User: The target is type III pantothenate kinase from Clostridiales Family XVII Incertae Sedis.

Target sequence: MDGVLAIDIGNTHIKLGLYRQGRWINEWRLSTEIRRTADEYHLTMQGLMREAGITHVERVVLASVVPLLTPIFVRVARHVSGSNPLEITPPGYGLAIDYPAEMLGADRFVNALAAWQLMKRPVVVVDVGTTATVDAVADATFLGGAIAPGPHFLVQALAQGTARLPQVMPAIEAWAIGKTTQQAIQAGVGHGFVGMVRALIEETRSVIGATAPIVMTGGWATRIMPYLNLPVLVEPRLTLEGLRYAEEWHRRHQP

Starting binder: MTEKQREDYFEVHVELTHFFYKNGAKENITEEELKKKAYKLIEELKDDEEVYRLLERKIDELFD

Predicted complex (target, then binder):
């Protein structure tokens, strides 16, 4: 009866998940291509859904930080569900914000919403992807946080900001002491990124509580968690969970 | 969930995912063996059906 397709339109990737009967039954990830048309995205989605044996989606919820793609995915949502999607923007859905609404990306908002609903106490919300964000939530309120570069930005900055340093791939589990320039960059970026995330978590806890749980998502989450030396709840689907919750909240509070 | 249920969920989820991501790359462990060990980690919460079922779903998602 109740299937919802959640769509997270990010700057690098579009993440989609179908939640039905209390479970995520499918998840897809597409590249964010601002030149791609609604027909192209629809064809891609139709193919993915057909291959998974999915012929119908009852409702669609989306959050977008890419304005050019929002109307395109509204059209895709109409094709797959027959109705307009619910677009999530801050604030609401049981989470207040102490932050200018126009400056808060929908992704950070839905991550915070999901983390608050999971913990219902002061919680540190971490997203380690293209950027690293470390946000504070307390008293059902997004309090703000910190934004820092992710590992790819760090290696890119070294290559672009110097004449001699090569472009390298970031590595989290790098050697402590690099013996070549590539190894030294990987050691600095890998251990430095982990250390930076740990430090930002600790600074946030100094404000909202020394034992505040830590909820983490993002493409680097599973790779850095063994090195943080902190109990971290890693939820790769945190953004999709926030979207699912917001859609459910919206349905319950319709007149 | 109650406050205690959320705390139990957090603690076991952390343990479960830490176990999975540290051990999943080892050559000598099959997917079935890893899954069996994961279920063993949540066994002590078996009598708390709400929390246990959430952790069961998490295990299924890790192997999906």
């Amino acid at each position: 009866m109740d299937g919802v397709l959640a769509i997270d339109i990010g700057n690098t990737h579009i993440k989609l998940g179908l939640y039905r009967q209390g479970r995520w039954i499918n998840e897809w990830r597409l590249s964010t291509e601002i030149r791609r048309t609604a027909d192209e995205y629809h064809l891609t989605m139709q193919g993915l859904m057909r291959e998974a044996g999915i012929t119908h989606v009852e409702r669609v919820v989306l959050a977008s930080v890419v304005p050019l793609l929002t109307p395109i995915f509204v059209r895709v949502a109409r094709h797959v569900s027959g109705s307009n999607p619910l677009e999530i923007t801050p604030p609401g859905y049981g989470l207040a914000i102490d932050y200018p609404a126009e400056m808060l990306g929908a992704d950070r908002f839905v991550n915070a919403l999901a983390a608050w609903q999971l913990m219902k106490r002061p919680v540190v919300v971490v997203d380690v992807g293209t950027t690293a964000t470390v946000d504070a939530v307390a008293d059902a309120t997004f309090l703000g946080g910190a934004i820092a570069p992710g590992p790819h930005f760090l290696v890119q900055a070294l290559a672009q900001g110097t004449a001699r340093l090569p472009q390298v791939m970031p590595a989290i589990e790098a050697w402590a002491i690099g013996k070549t320039t590539q190894q030294a960059i990987q050691a600095g970026v890998g251990h430095g990124f982990v250390g930076m995330v740990r430090a930002l978590i600790e600074e946030t806890r100094s404000v909202i509580g020394a034992t505040a749980p830590i909820v983490m998502t993002g493409g680097w989450a599973t790779r850095i968690m063994p090195y943080l030396n902190l109990p971290v709840l890693v939820e790769p689907r945190l953004t999709l969970e926030g979207l699912r919750y917001a859609e459910e909240w919206h349905r319950r509070h319709q007149p | 969930m109650t406050e205690k249920q959320r705390e139990d969920y957090f603690e076991v989820h952390v343990e479960l995912t830490h176990f999975f991501y540290k051990n999943g790359a080892k050559e000598n462990i099959t997917e079935e063996e890893l899954k069996k060990k994961a279920y063993k980690l949540i066994e002590e919460l078996k009598d708390d059906e709400e929390v246990y079922r959430l952790l069961e779903r998490k295990i299924d998602e890790l192997f999906d």

Advisor: All structures and binding outcomes here are computed predictions, not measurements.

User: What does V14I do to the binder?

Advisor: It is predicted to be severely damaging. V14, in helix 1, rests against the target's P231, V232 and L233, and with isoleucine no reliable complex emerges. The site may lack room for an extra methyl group.

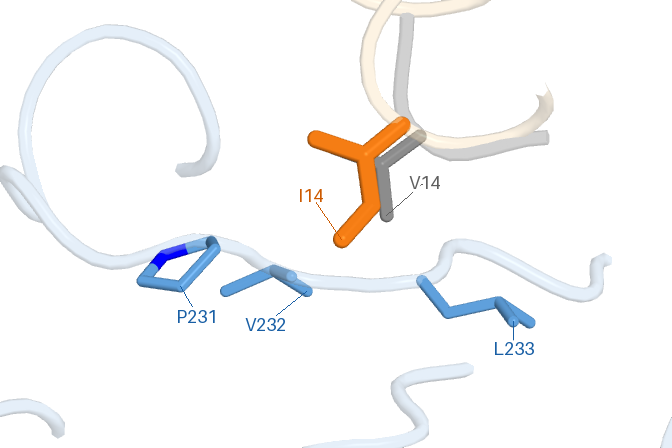
V14I beside P231, V232 and L233, with the old side chain gray, the new one orange and target residues blue. In every panel, a dashed line is a polar contact in that particular model; only those that persist from model to model count as bonds in the text.

User: What about Y9W, F10L and E61Q together?

Advisor: Heavy damage is predicted, with no credible pose. In the incumbent, Y9 and F10 cover a hydrophobic target patch including L118, M119 and L233, while E61 pairs with the target's R237. Reshaping the rings or removing that charge could each be responsible.

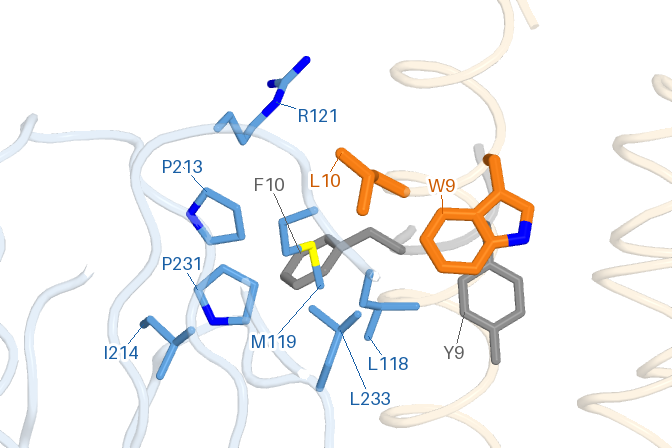
F10L and Y9W with target L118, M119, P213, P231 and L233.

User: And F10V, K22R and K58M?

Advisor: This trial is predicted to be very damaging too, leaving the binder's placement uncertain. Valine offers much less surface than F10, and methionine cannot keep K58's salt bridge to target E235. The binder's K22 has no lasting contact to lose.

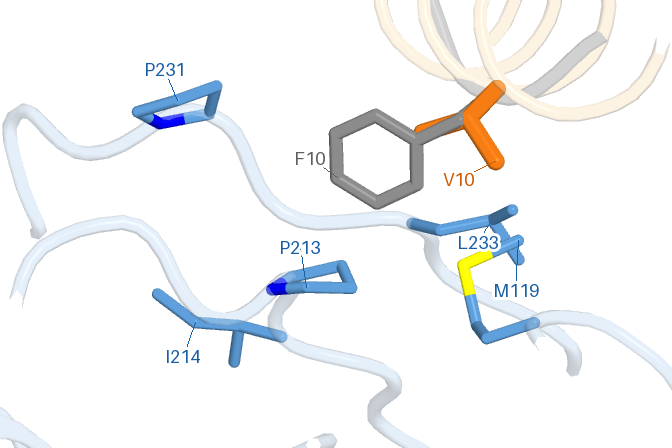
F10V, overlaid on the incumbent's pose, with target M119, P213, P231 and L233.

User: How do F10Y, T17N and D64E fare?

Advisor: They are predicted to be advantageous, and become part of the incumbent. Y10 keeps phenylalanine's hydrophobic contacts and adds hydrogen bonds to the target backbone at I214 and P231. Where T17 only grazes the target, N17 hydrogen-bonds to the backbone of V234. The longer E64 reaches target R23 for a salt bridge. Any of these could contribute.

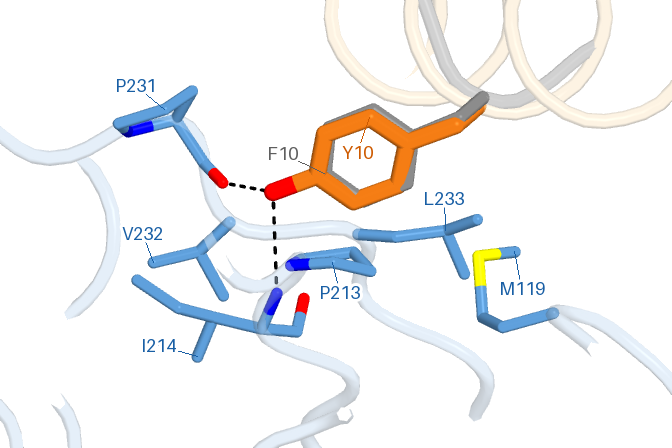
F10Y among target M119, P213, I214, P231 and L233.

User: What happens with Y9R and E64D?

Advisor: The pair is predicted to be strongly damaging, and no dependable pose results. Arginine brings charge to where Y9 meets the target's leucines L118 and L233, and aspartate shortens the side chain that reaches target R23.

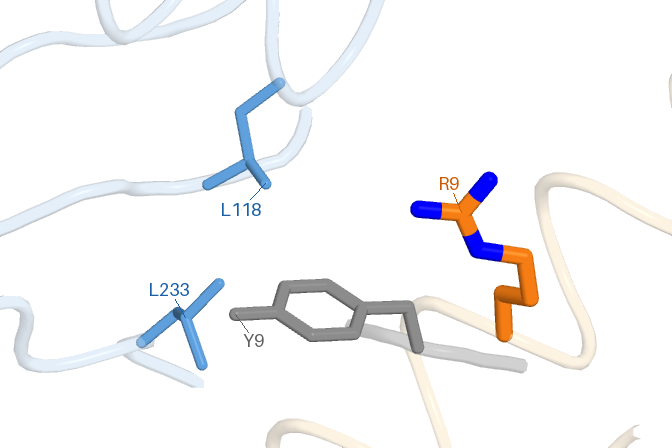
Y9R next to target L118 and L233.

User: And R6N alone?

Advisor: It is predicted to be damaging. R6 lies along target M119 and K120 and hydrogen-bonds to the backbone of L118. Asparagine only brushes R121, and the binder shifts. Arginine's reach apparently outweighs the cost of sitting near positively charged K120.

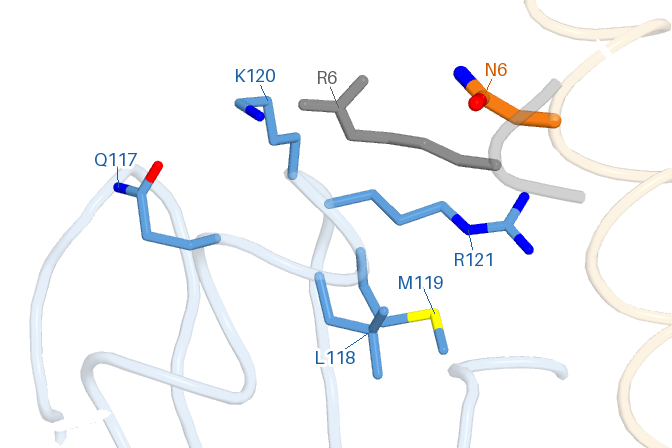
R6N with target L118, M119, K120 and R121.

User: What of N17I, L54A and K58Y?

Advisor: Severe damage is predicted, and the complex is unresolved. Isoleucine's side chain cannot supply N17's hydrogen bond to target V234, and tyrosine forfeits K58's salt bridges to target E235 and E241. L54 has no regular target contact, though it might support the fold.

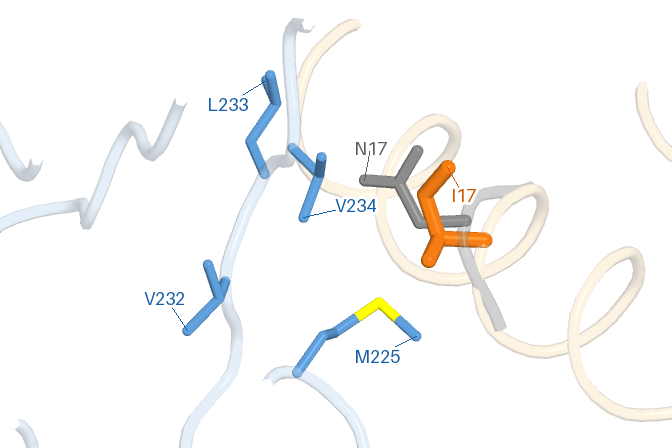
N17I, superimposed on the incumbent's pose, near target M225 and V234.

User: How about Y21W, R57E and K58Y?

Advisor: Together they are predicted to be highly damaging, with no trustworthy pose. Tryptophan enlarges the ring touching target M225 and P226. R57E reverses the charge of a residue that hydrogen-bonds to the backbone of target G22, and K58 again loses its charge. Their separate effects are unknown.

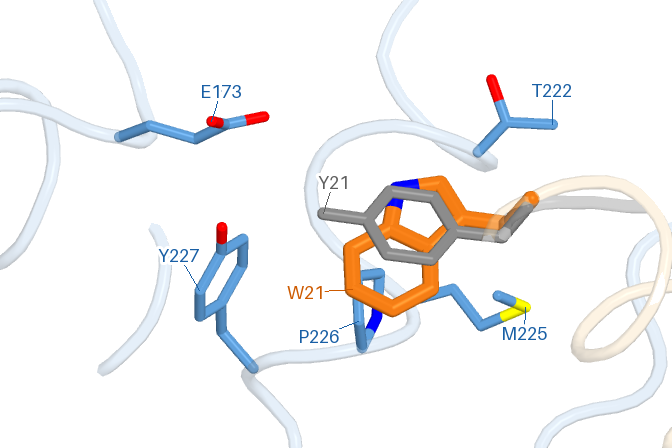
Y21W, placed on the incumbent's pose, with target T222, M225 and P226.

User: What do R6K and N17R do?

Advisor: They are predicted to be badly damaging, and the binder finds no convincing position. Lysine keeps R6's charge but lacks its branched hydrogen-bonding tip, while arginine may be too long for N17's place against target V234.

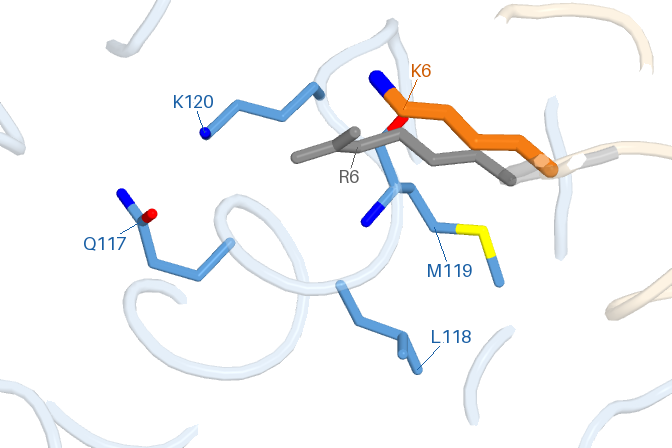
R6K beside target Q117, L118, M119 and K120.

User: And Y10D, H18M and E61Y?

Advisor: The prediction is again severe damage, without a reliable complex. Aspartate puts a charge in the hydrophobic site that Y10 fills, a plausible cause. However, the trial also alters H18, which touches target M225, and removes E61's salt bridge to target R237.

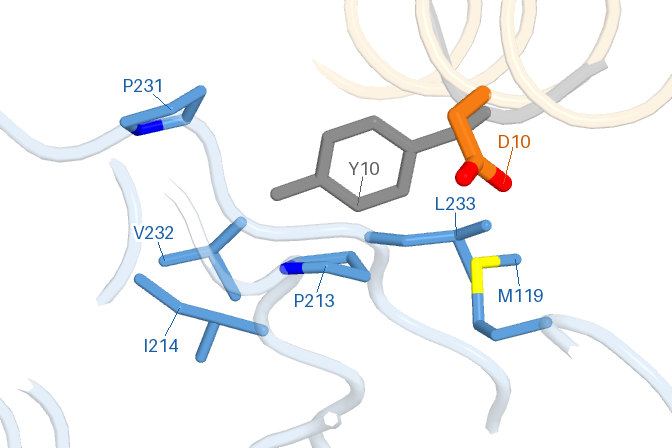
Y10D, laid onto the incumbent's pose, with target M119, P213, I214 and P231.

User: What if R6N, V14I and N17H are combined?

Advisor: That combination is predicted to be very damaging and yields no credible pose. R6N and V14I each hurt alone, so this says little about histidine replacing N17 against target V234.

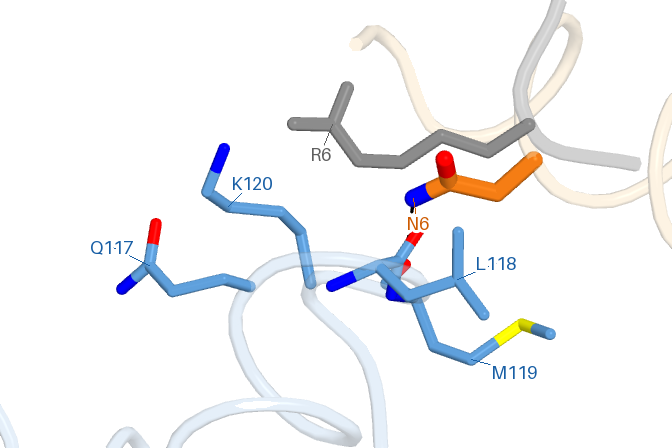
R6N near target Q117, L118, M119 and K120.

User: What about E11K and N23E?

Advisor: These are predicted to be advantageous and are carried forward. Neither helix 1 position holds a target contact before or after. The binder's Y21 gains a hydrogen bond to target E173, but the contacts do not explain how the substitutions help.

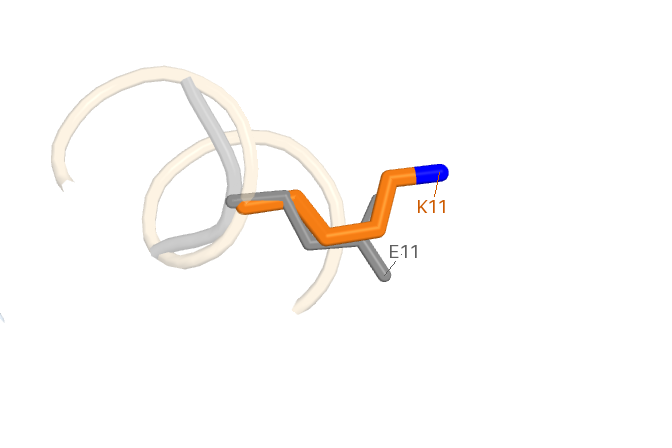
E11K, with no target residue close enough to draw.

User: And F19L?

Advisor: It is predicted to be advantageous, and joins the incumbent. Neither side chain engages the target, yet the binder's H13 gains a hydrogen bond to the backbone of target V234, and its K22 meets P226. Y21 gives up target E173, P226 and Y227 and touches T222. Helix 1 may be settling differently.

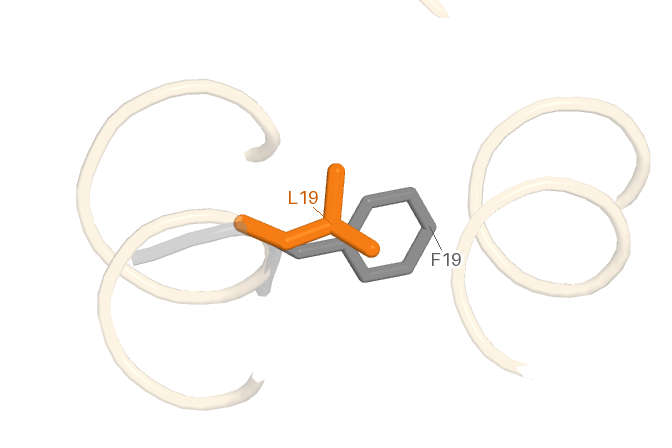
F19L, which has no target residue near enough to show.

User: How do E7D, H18I and G24A do?

Advisor: The prediction is that they are advantageous, so they are kept. D7 preserves E7's salt bridge to target R121, I18 touches target M225 less than histidine does, and the binder's position 24 stays out of contact. Alanine may stabilize the helix better than glycine, but the contacts show no clear cause.

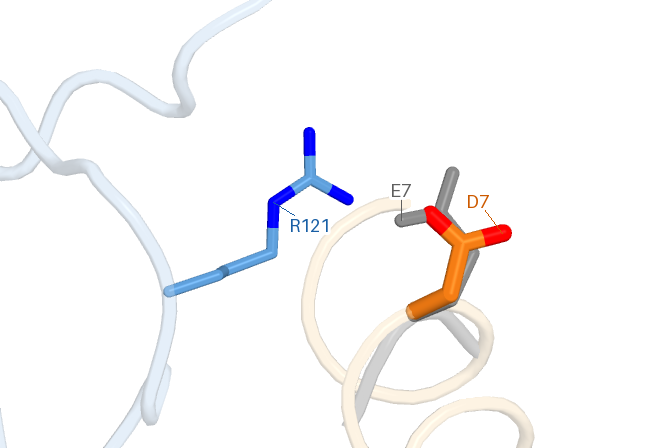
E7D with target R121.

User: What does V14A do?

Advisor: It is predicted to be damaging. Alanine keeps contact with target P231 but loses V232 and L233. Since isoleucine also hurts, valine's size seems to suit this site.

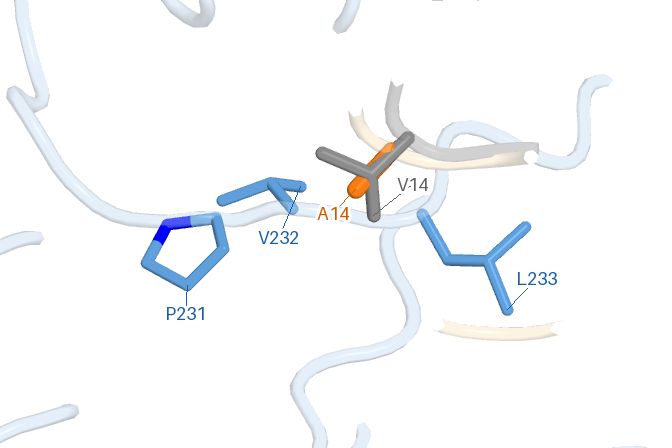
V14A against target P231, V232 and L233.

User: And V14A with N17H and E64D?

Advisor: This is predicted to be severely damaging, more so than V14A alone. A14 again touches only target P231. H17 keeps the hydrogen bond to V234 and also meets M225, but the binder's H13 loses its own bond to V234. D64 drops the salt bridge that E64 now makes with target R237. Either added substitution could deepen the loss.

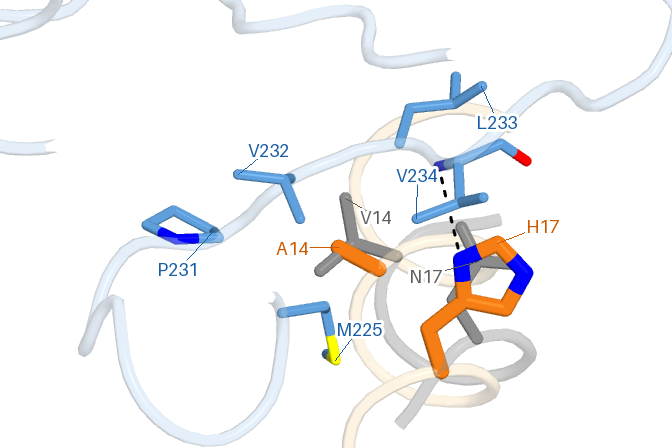
N17H and V14A with target M225, P231, V232, L233 and V234.

User: Which design comes out best, and what does this target want?

Advisor: The best carries E7D, F10Y, E11K, T17N, H18I, F19L, N23E, G24A and D64E. It is predicted to be a large improvement on the start, with a confidently modelled interface.

Final binder: MTEKQRDDYYKVHVELNILFYKEAAKENITEEELKKKAYKLIEELKDDEEVYRLLERKIDELFE

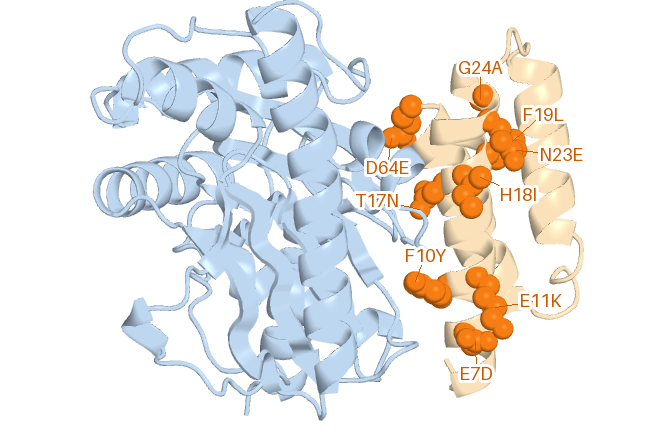
The final complex, with the target pale blue, the binder pale orange and side chains that differ from the start as orange spheres.

The predictions favor a helix 1 that combines hydrophobic contact with hydrogen bonds to the target's backbone. Single substitutions give the firmest evidence: valine at binder position 14 against target P231 to L233, long-reaching arginine at 6 by target L118, and leucine over phenylalanine at 19, away from the interface.

Grouped substitutions and contacts suggest tyrosine at 10, for both its ring and its hydroxyl, and asparagine at 17 with H13 against the target's V234 backbone. The binder's Y9 and Y21 cover target L118 and M225, respectively.

Around these, the predictions favor complementary charges: binder D7 for target R121, K58 for E235, D60 for R23, and E61 and E64 for R237. They argue against resizing V14 or shortening R6 and, less conclusively, against placing charge at 9 or 10, shrinking the ring at 10, or removing the charges at 58 and 61.